Our target was a PLAT domain-containing protein from Pseudomonadota.

This was its sequence: MHKQNKTNVFATSLLALMVLNTADADEVQILAADVENSGGNRWSVNVTLQHDDTGWDHYADNWRVVDGEGSTLGERVLLHPHVDEQPFTRGLGGVVVPEGMTMVYIEAHDSVHGWTPKRLDVDLSKATGGRLRVEAE

And this was the starting antibody Fv: VH: QITLKESGPTLVKPTQTLTLTCTFSGFSLSTPGVTDSWIRQPPGKALEWLALITAKDKTVNNPSLKSRLTVTKDTSKNQVVLTMTNMDPVDTATYYCARNYGDYQLDYWGQGTLVTVSS VL: DIQMTQSPSSLSTSVGDRVTITCRASQGIRNWVAWYQQKPGKAPKLLIYEASKLQSGVASRFSGSGSGTDFTFTISSLQPEDVATYFCQQSYDTSITFGQGTKLEIK

The two are predicted to dock like this:
Amino acid sequence: MHKQNKTNVFATSLLALMVLNTADADEVQILAADVENSGGNRWSVNVTLQHDDTGWDHYADNWRVVDGEGSTLGERVLLHPHVDEQPFTRGLGGVVVPEGMTMVYIEAHDSVHGWTPKRLDVDLSKATGGRLRVEAE
Amino acid sequence: QITLKESGPTLVKPTQTLTLTCTFSGFSLSTPGVTDSWIRQPPGKALEWLALITAKDKTVNNPSLKSRLTVTKDTSKNQVVLTMTNMDPVDTATYYCARNYGDYQLDYWGQGTLVTVSS
Amino acid sequence: DIQMTQSPSSLSTSVGDRVTITCRASQGIRNWVAWYQQKPGKAPKLLIYEASKLQSGVASRFSGSGSGTDFTFTISSLQPEDVATYFCQQSYDTSITFGQGTKLEIK
């Protein structure tokens, strides 16, 4: 009885984890952002993504920098699938962050599923020497 | 053999709208992965990127000109069309269409068409 | 946008000489630089992409190097047909920008 109950609990937990892992694997994962101040209120932003790109029918096709109200501060169009280049990093320069704003967010887009519900929070006030790296988790 | 060719007026008056067409030959615009850019070059000056249209019909315009530019694609005619409003003598340039290669570099260019903006 | 500052603006040298042209980006762009050759009255031709990768059909005397903000284009042994203007381009982001060009002549 104890082994079967523990096995049932573990099996249930494994199924839940497998479902969550499968759902996470279908979404574009935002692994990291590297930001650097390029003068004044302008920032360069490098975003590292992970997605099981399969080809032109299903791939990570965009990411963006948004403010706390959801307004787009910059958009990086991804021109092609990255089937073999995973994870991959692409950048955007000259992102204007309004004076006094310190929180920006990275969102990623998938050609089938749209914008990911999970975003990467970037607190620019934590930059040291005008540079900051933020990793997911 | 893949070629691109720009066509449209060579003389435009100030305030008029310029419409240029890029025609692809030897290659279909419906082929996956085709992205097209428009670039101009004033006589004796640097190249300036204007706009692009992606394989999935997303358009991106140069921010300094964005309200003046429209890019469209007609895959049935194998054409990309640039429209630029409110032309001024400073817009006098050779206009190119070019195909993006992999990412944002450009591997195939049209021969270019000189557009003069003058009274 | 990202400014690309190219030097020298012009260069005159002899057939067989090594030619070096530099390009500096106003911010880090990793390896996302392309180099073009433009002959008078002609469209640019892609020579180098991703800082150092040679485009198909381009002669091996052309090369590129660099990362971050500083990039170099080299012709190992100048040939008469290499007389042209050379441009760098940042291929880093959506807002494509070009250097002002280097006019190369043979003295």

The structures and effects you will hear about were all computed rather than measured, and real binding may differ.

The first candidate carried H:D103Y, in CDR-H3, where H: and L: mark the antibody's heavy and light chains, each numbered sequentially. In this variant, predicted recognition of the target was far poorer. The aspartate had formed a salt bridge with R90 of the target, and with tyrosine in its place the antibody could not be positioned reliably. A compact, negatively charged side chain had become a large neutral ring, so the lost charge, the added bulk or both could have been responsible. The starting design stayed in place.

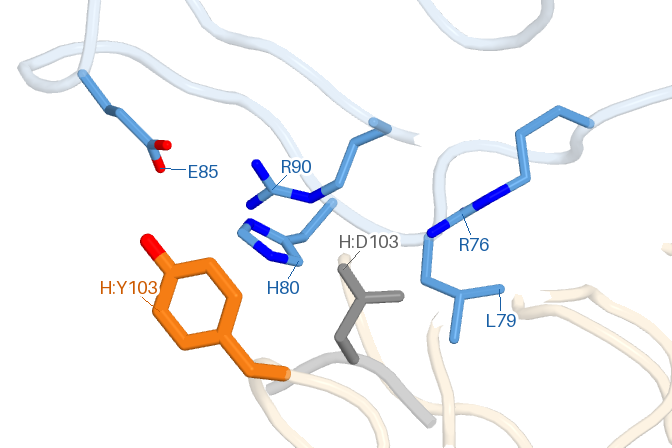
H:D103Y is laid onto the earlier design's pose, with the old side chain in gray, the new one in orange, and target residues R76, L79, H80, E85 and R90 in blue. The close-ups each come from a single predicted structure, whose polar contacts are dashed; some don't hold up in repeat predictions, and the text doesn't count them.

The second candidate carried H:A55H, in CDR-H2, and its predicted effect on binding was favorable. The alanine had made no lasting contact with the target, whereas the histidine rested against W56, in one of the target's loops. Alanine offers only a methyl group, while histidine reaches farther and presents a flat ring, a good partner for the broad surface of a tryptophan. That added packing was the likely source of the gain. H:A55H was carried forward, and this became the best design so far.

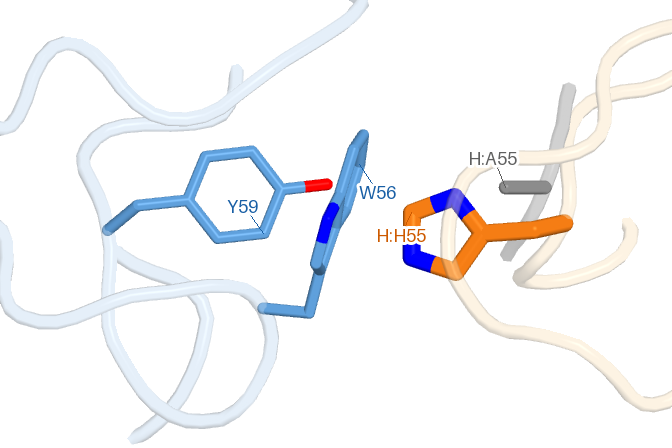
H:A55H is shown with target residues W56 and Y59.

Next came H:N100W, in CDR-H3, and its computed affinity trailed that of the best design so far by a wide margin. Both asparagine and tryptophan lay against the target's L79, but the surrounding interface changed. H:L52 picked up contact with target L79, H:V60 with target V77, and L:T94 with target R76. Meanwhile, H:Y104 lost its packing against target R76 and its hydrogen bond to the backbone of V77, and L:Y92 came away from target L92. The bulky ring apparently shifted the fit, and the new contacts did not make up for those it displaced. The mutation was dropped.

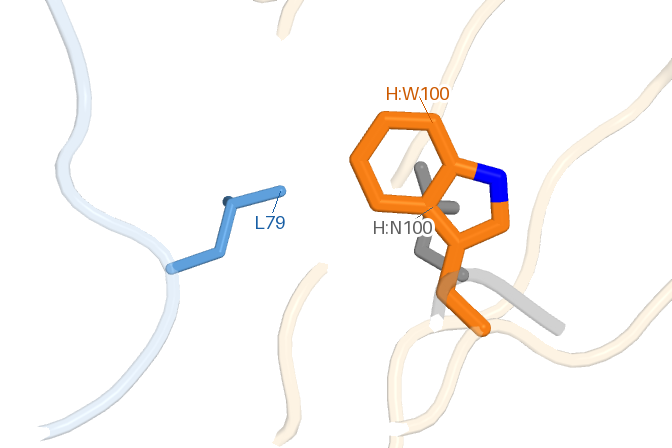
H:N100W is shown beside target residue L79.

In the H:Y104A variant, also in CDR-H3, modelled recognition of the target was poorer. The tyrosine had been doing two jobs, packing against the target's R76 and L79 and hydrogen bonding to the backbone of V77. Alanine only grazed L79, and H:N100 lost its hold on that leucine too. Contacts did appear elsewhere, from H:V60 to target V77, L:I2 to target G93 and L:T94 to target L79. They seemed a poor substitute for a side chain that combined a broad ring with a polar tip, and the tyrosine was kept.

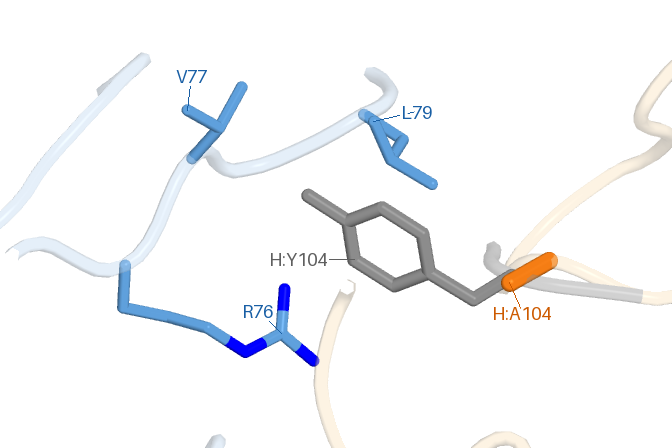
H:Y104A is shown with target residues R76, V77 and L79.

The fifth candidate carried H:D103S, and its expected effect on binding was strongly unfavorable. The aspartate's salt bridge to the target's R90 was no longer possible, and no dependable arrangement of the complex emerged. Compare this with the tyrosine we saw at the same position. Serine is small and polar, so crowding was hard to blame here. What both replacements lacked was the negative charge, which made its loss the more likely explanation. The aspartate stayed.

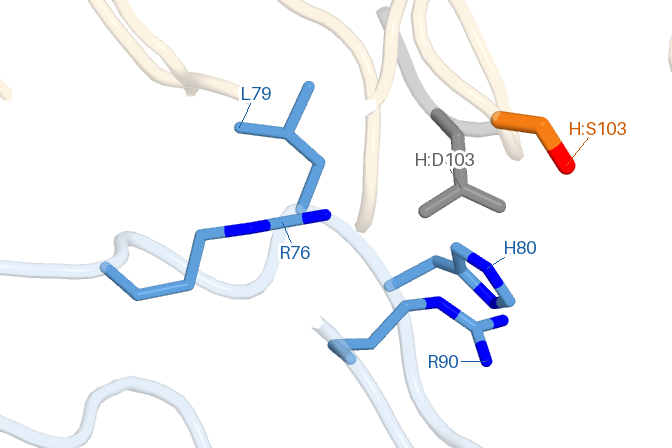
H:D103S is laid onto the earlier design's pose, with target residues R76, L79, H80 and R90.

Then came H:Y104G, whose predicted affinity fell short of that of the best design so far. Like alanine, glycine kept only a glancing contact with the target's L79, giving up the tyrosine's packing against R76 and its hydrogen bond to the V77 backbone. Once again, H:N100 stopped packing against L79 as well. Seeing that side effect repeated suggested that the tyrosine, besides making its own contacts, helped hold CDR-H3 against the target. The glycine was not adopted.

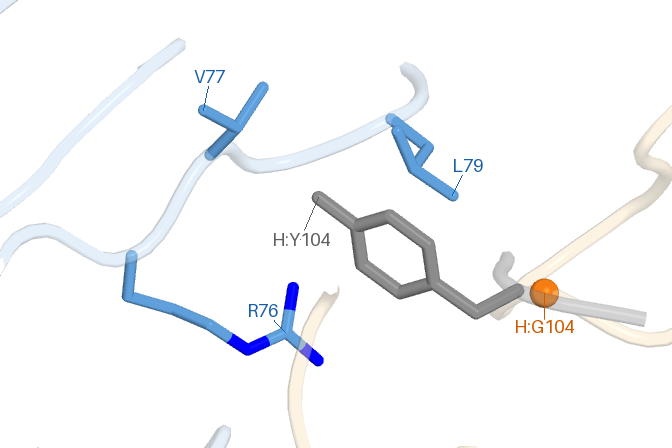
H:Y104G is shown with target residues R76, V77 and L79.

In the H:D103V variant, predicted recognition of the target was much poorer. Where the aspartate had paired with the target's R90, valine offered a branched hydrocarbon of roughly similar size, and the antibody's placement was too uncertain for any new contacts to be read. An aromatic, a small polar and a hydrophobic side chain had now all fared alike. The simplest inference was that this position needed a negative charge facing the arginine, and H:D103 was retained.

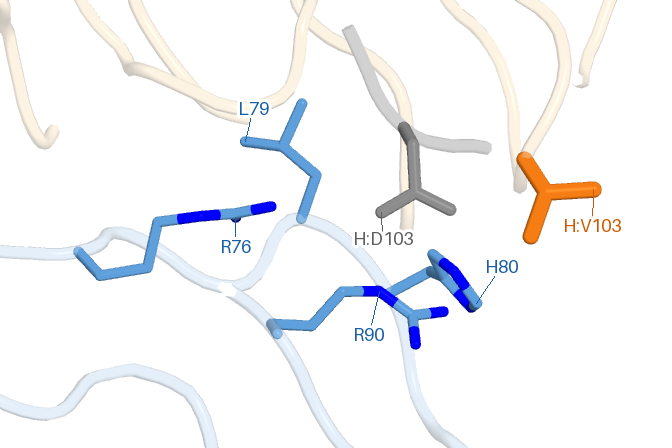
H:D103V is laid onto the earlier design's pose, with target residues R76, L79, H80 and R90.

The eighth candidate carried H:N100S, and its computed effect on binding was strongly unfavorable. The asparagine had leaned on the target's L79, but the shorter serine found no consistent contact. Farther along the loop, the salt bridge between H:D103 and target R90 also disappeared, which may explain why so small a change cost so much. With both a larger and a smaller residue doing worse, asparagine looked well sized to reach the leucine without disturbing its neighbors. It stayed in the design.

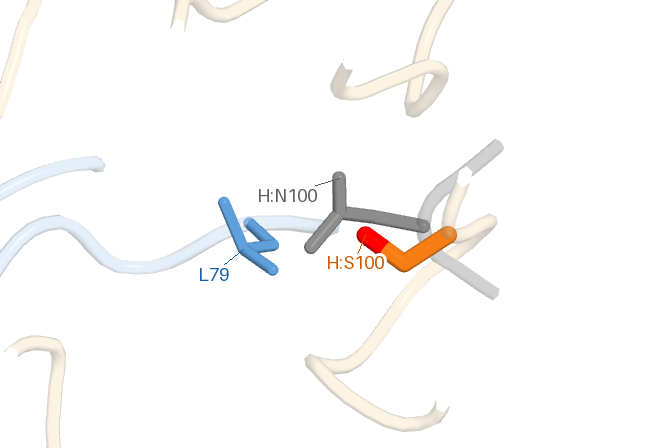
H:N100S is shown beside target residue L79.

With H:T54F we returned to CDR-H2, and the modelled affinity trailed that of the best design so far. The threonine had only brushed the target's V77 and L79. Phenylalanine made fuller contact with V77, a reasonable pairing of hydrophobic groups, but H:N100 lost its packing against L79. As with the tryptophan earlier, a large ring seemed to gain contact in one place at the expense of the fit in another. The threonine was kept.

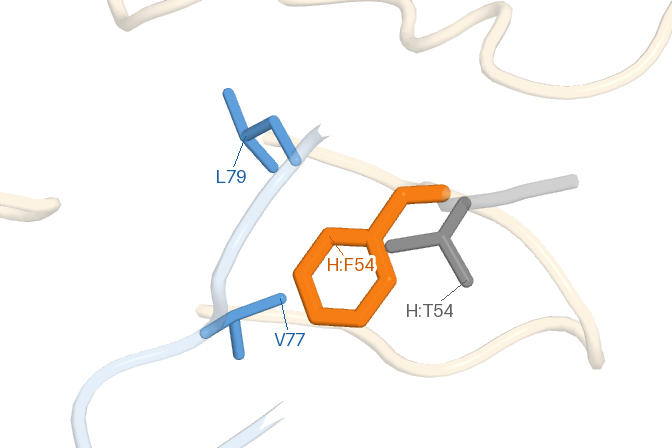
H:T54F is shown with target residues V77 and L79.

In the H:H55S variant, in the same loop, expected recognition of the target was far poorer. The histidine had packed against the target's W56, while serine made no stable contact, and no other contacts were gained or lost. Serine can form hydrogen bonds, but it has neither the reach nor the flat surface of histidine. Taken together with the original alanine, this supported the idea that the ring against the tryptophan was what mattered. The histidine remained.

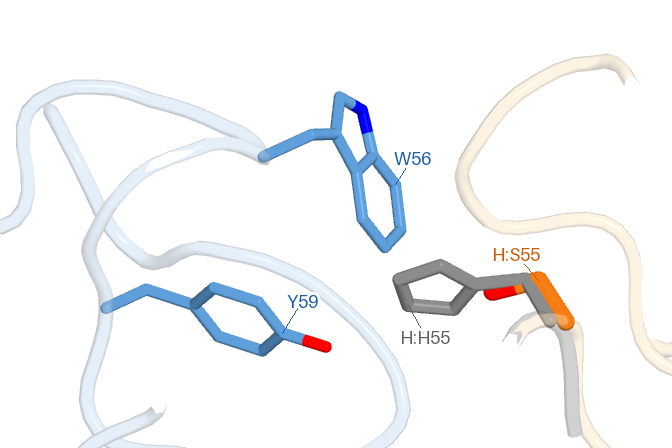
H:H55S is shown with target residues W56 and Y59.

The next candidate took us to CDR-L1 with L:R30N, and its predicted effect on binding was unfavorable. The arginine had lain against T89, on a strand of the target, whereas the asparagine only skimmed the target's N46. We tend to think of arginine as a charge, but its long side chain is also a packing surface. Asparagine was probably too short to maintain that contact, although the mutation removed length and charge together. The arginine was retained.

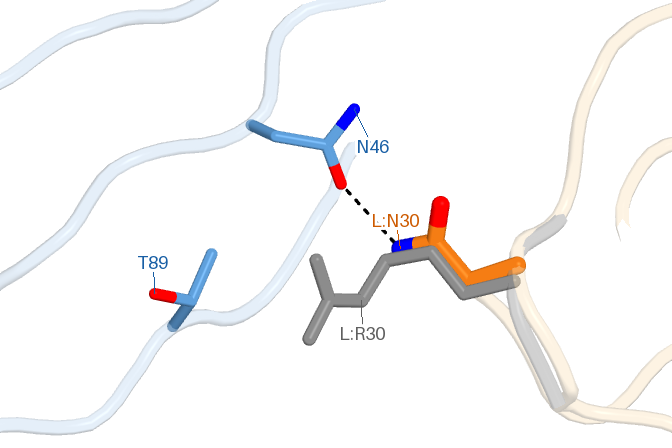
L:R30N is shown with target residues N46 and T89.

Then came L:T94N, in CDR-L3, and its computed affinity exceeded that of the best design so far. The threonine had been only lightly in touch with the target's E75, R76 and V77. Asparagine formed hydrogen bonds to the backbone of E75 and V77 and packed against R76 between them. Its amide can both donate and accept hydrogen bonds, which suits the exposed backbone of a strand and plausibly explained the gain. L:T94N was carried forward alongside H:A55H, making a new best design so far.

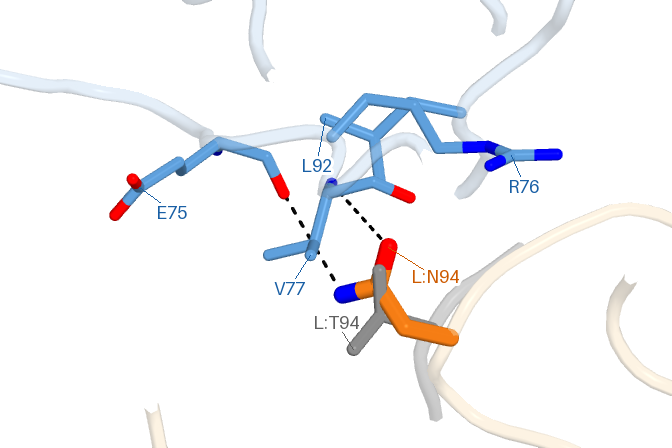
L:T94N is shown with target residues E75, R76, V77 and L92.

In the H:S30A variant, in CDR-H1, predicted recognition of the target was essentially unchanged. Neither serine nor alanine made a persistent contact with the target, so removing the hydroxyl apparently took nothing from the interface and added nothing to it. A residue can sit in a CDR and still have little part in recognition. With no advantage to show, the mutation was not kept.

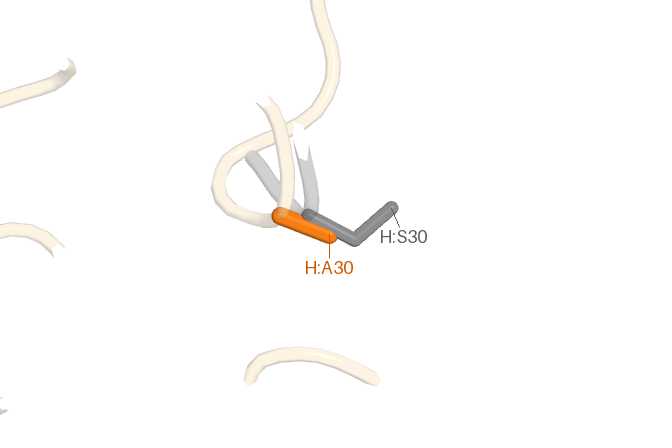
H:S30A is shown with no target residue close enough to be drawn.

Another candidate carried H:Y104I, and its modelled effect on binding was unfavorable. Isoleucine is sizable and hydrophobic, yet it held none of the tyrosine's contacts with the target's R76, V77 and L79. H:V60 and L:N94 gained packing against V77, but L:N94 lost its hydrogen bond to the backbone of target E75. Set beside alanine and glycine, this suggested that hydrophobic bulk alone was insufficient, and that tyrosine's shape, reach or hydroxyl was needed. The tyrosine stayed.

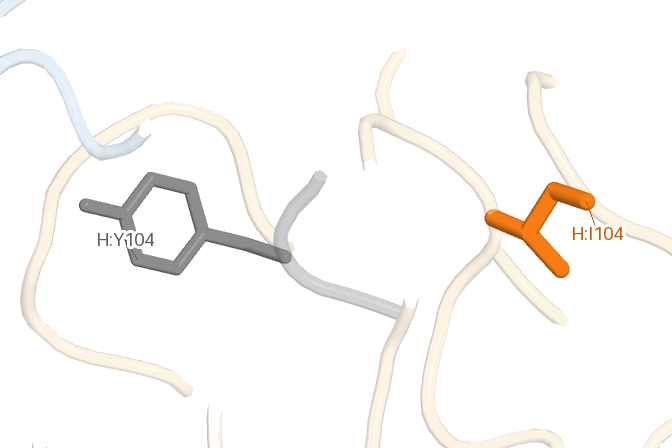
H:Y104I is shown with the old binder laid onto the new pose and no target residue close enough to be drawn.

H:N100S then came up again, now in the design containing L:T94N, and its predicted affinity trailed that of the best design so far. The asparagine's packing against the target's L79 dwindled to a faint touch with serine. This time the salt bridge from H:D103 to target R90 was not lost, which may be why the penalty was milder than before. The same mutation could thus cost different amounts in different backgrounds, and again it was dropped.

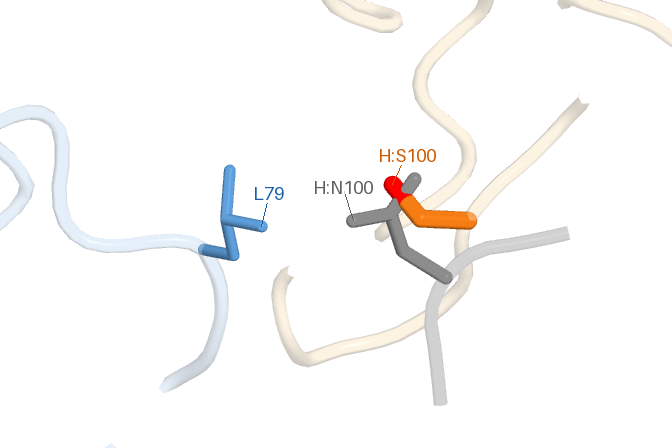
H:N100S is shown with target residue L79.

The best design overall therefore carried H:A55H/L:T94N. It was predicted to bind far better than the starting antibody, and its interface was modelled with confidence.

This was its sequence: VH: QITLKESGPTLVKPTQTLTLTCTFSGFSLSTPGVTDSWIRQPPGKALEWLALITHKDKTVNNPSLKSRLTVTKDTSKNQVVLTMTNMDPVDTATYYCARNYGDYQLDYWGQGTLVTVSS VL: DIQMTQSPSSLSTSVGDRVTITCRASQGIRNWVAWYQQKPGKAPKLLIYEASKLQSGVASRFSGSGSGTDFTFTISSLQPEDVATYFCQQSYDNSITFGQGTKLEIK

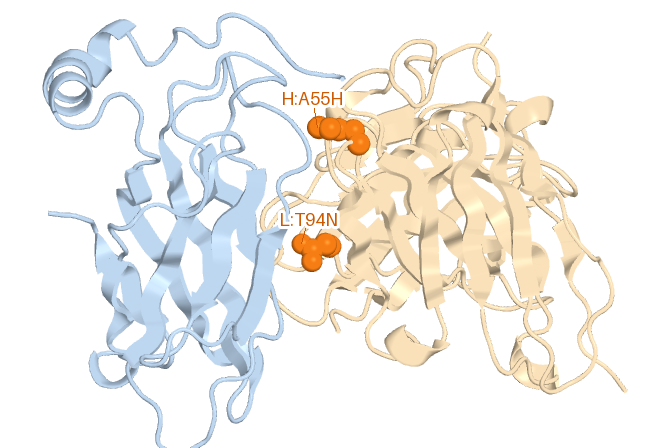
The whole final complex is shown with the target in pale blue, the binder in pale orange, and the side chains changed by H:A55H/L:T94N as orange spheres.

So what did this target want from a binder? In CDR-H3, the predictions favored a negative charge at H:D103 facing target R90, a tyrosine at H:Y104 spanning target R76, V77 and L79, and a medium-sized asparagine at H:N100 against L79. Around that core, they favored a ring at H:H55 against target W56, an amide at L:N94 for the backbone of target E75 and V77, and the long side chain of L:R30 at target T89. The final model also had H:K58 paired with target E75, L:W32 against target R90, and L:Y92 and L:D93 against target L92, though no mutation tested those positions.

The predictions argued against neutralizing H:D103, replacing H:Y104 with a small or aliphatic residue, shortening H:H55, H:N100 or L:R30, and putting large aromatic rings at H:T54 or H:N100. What they favored was giving a loosely engaged position a side chain suited to the nearby target surface, while leaving the existing contacts intact.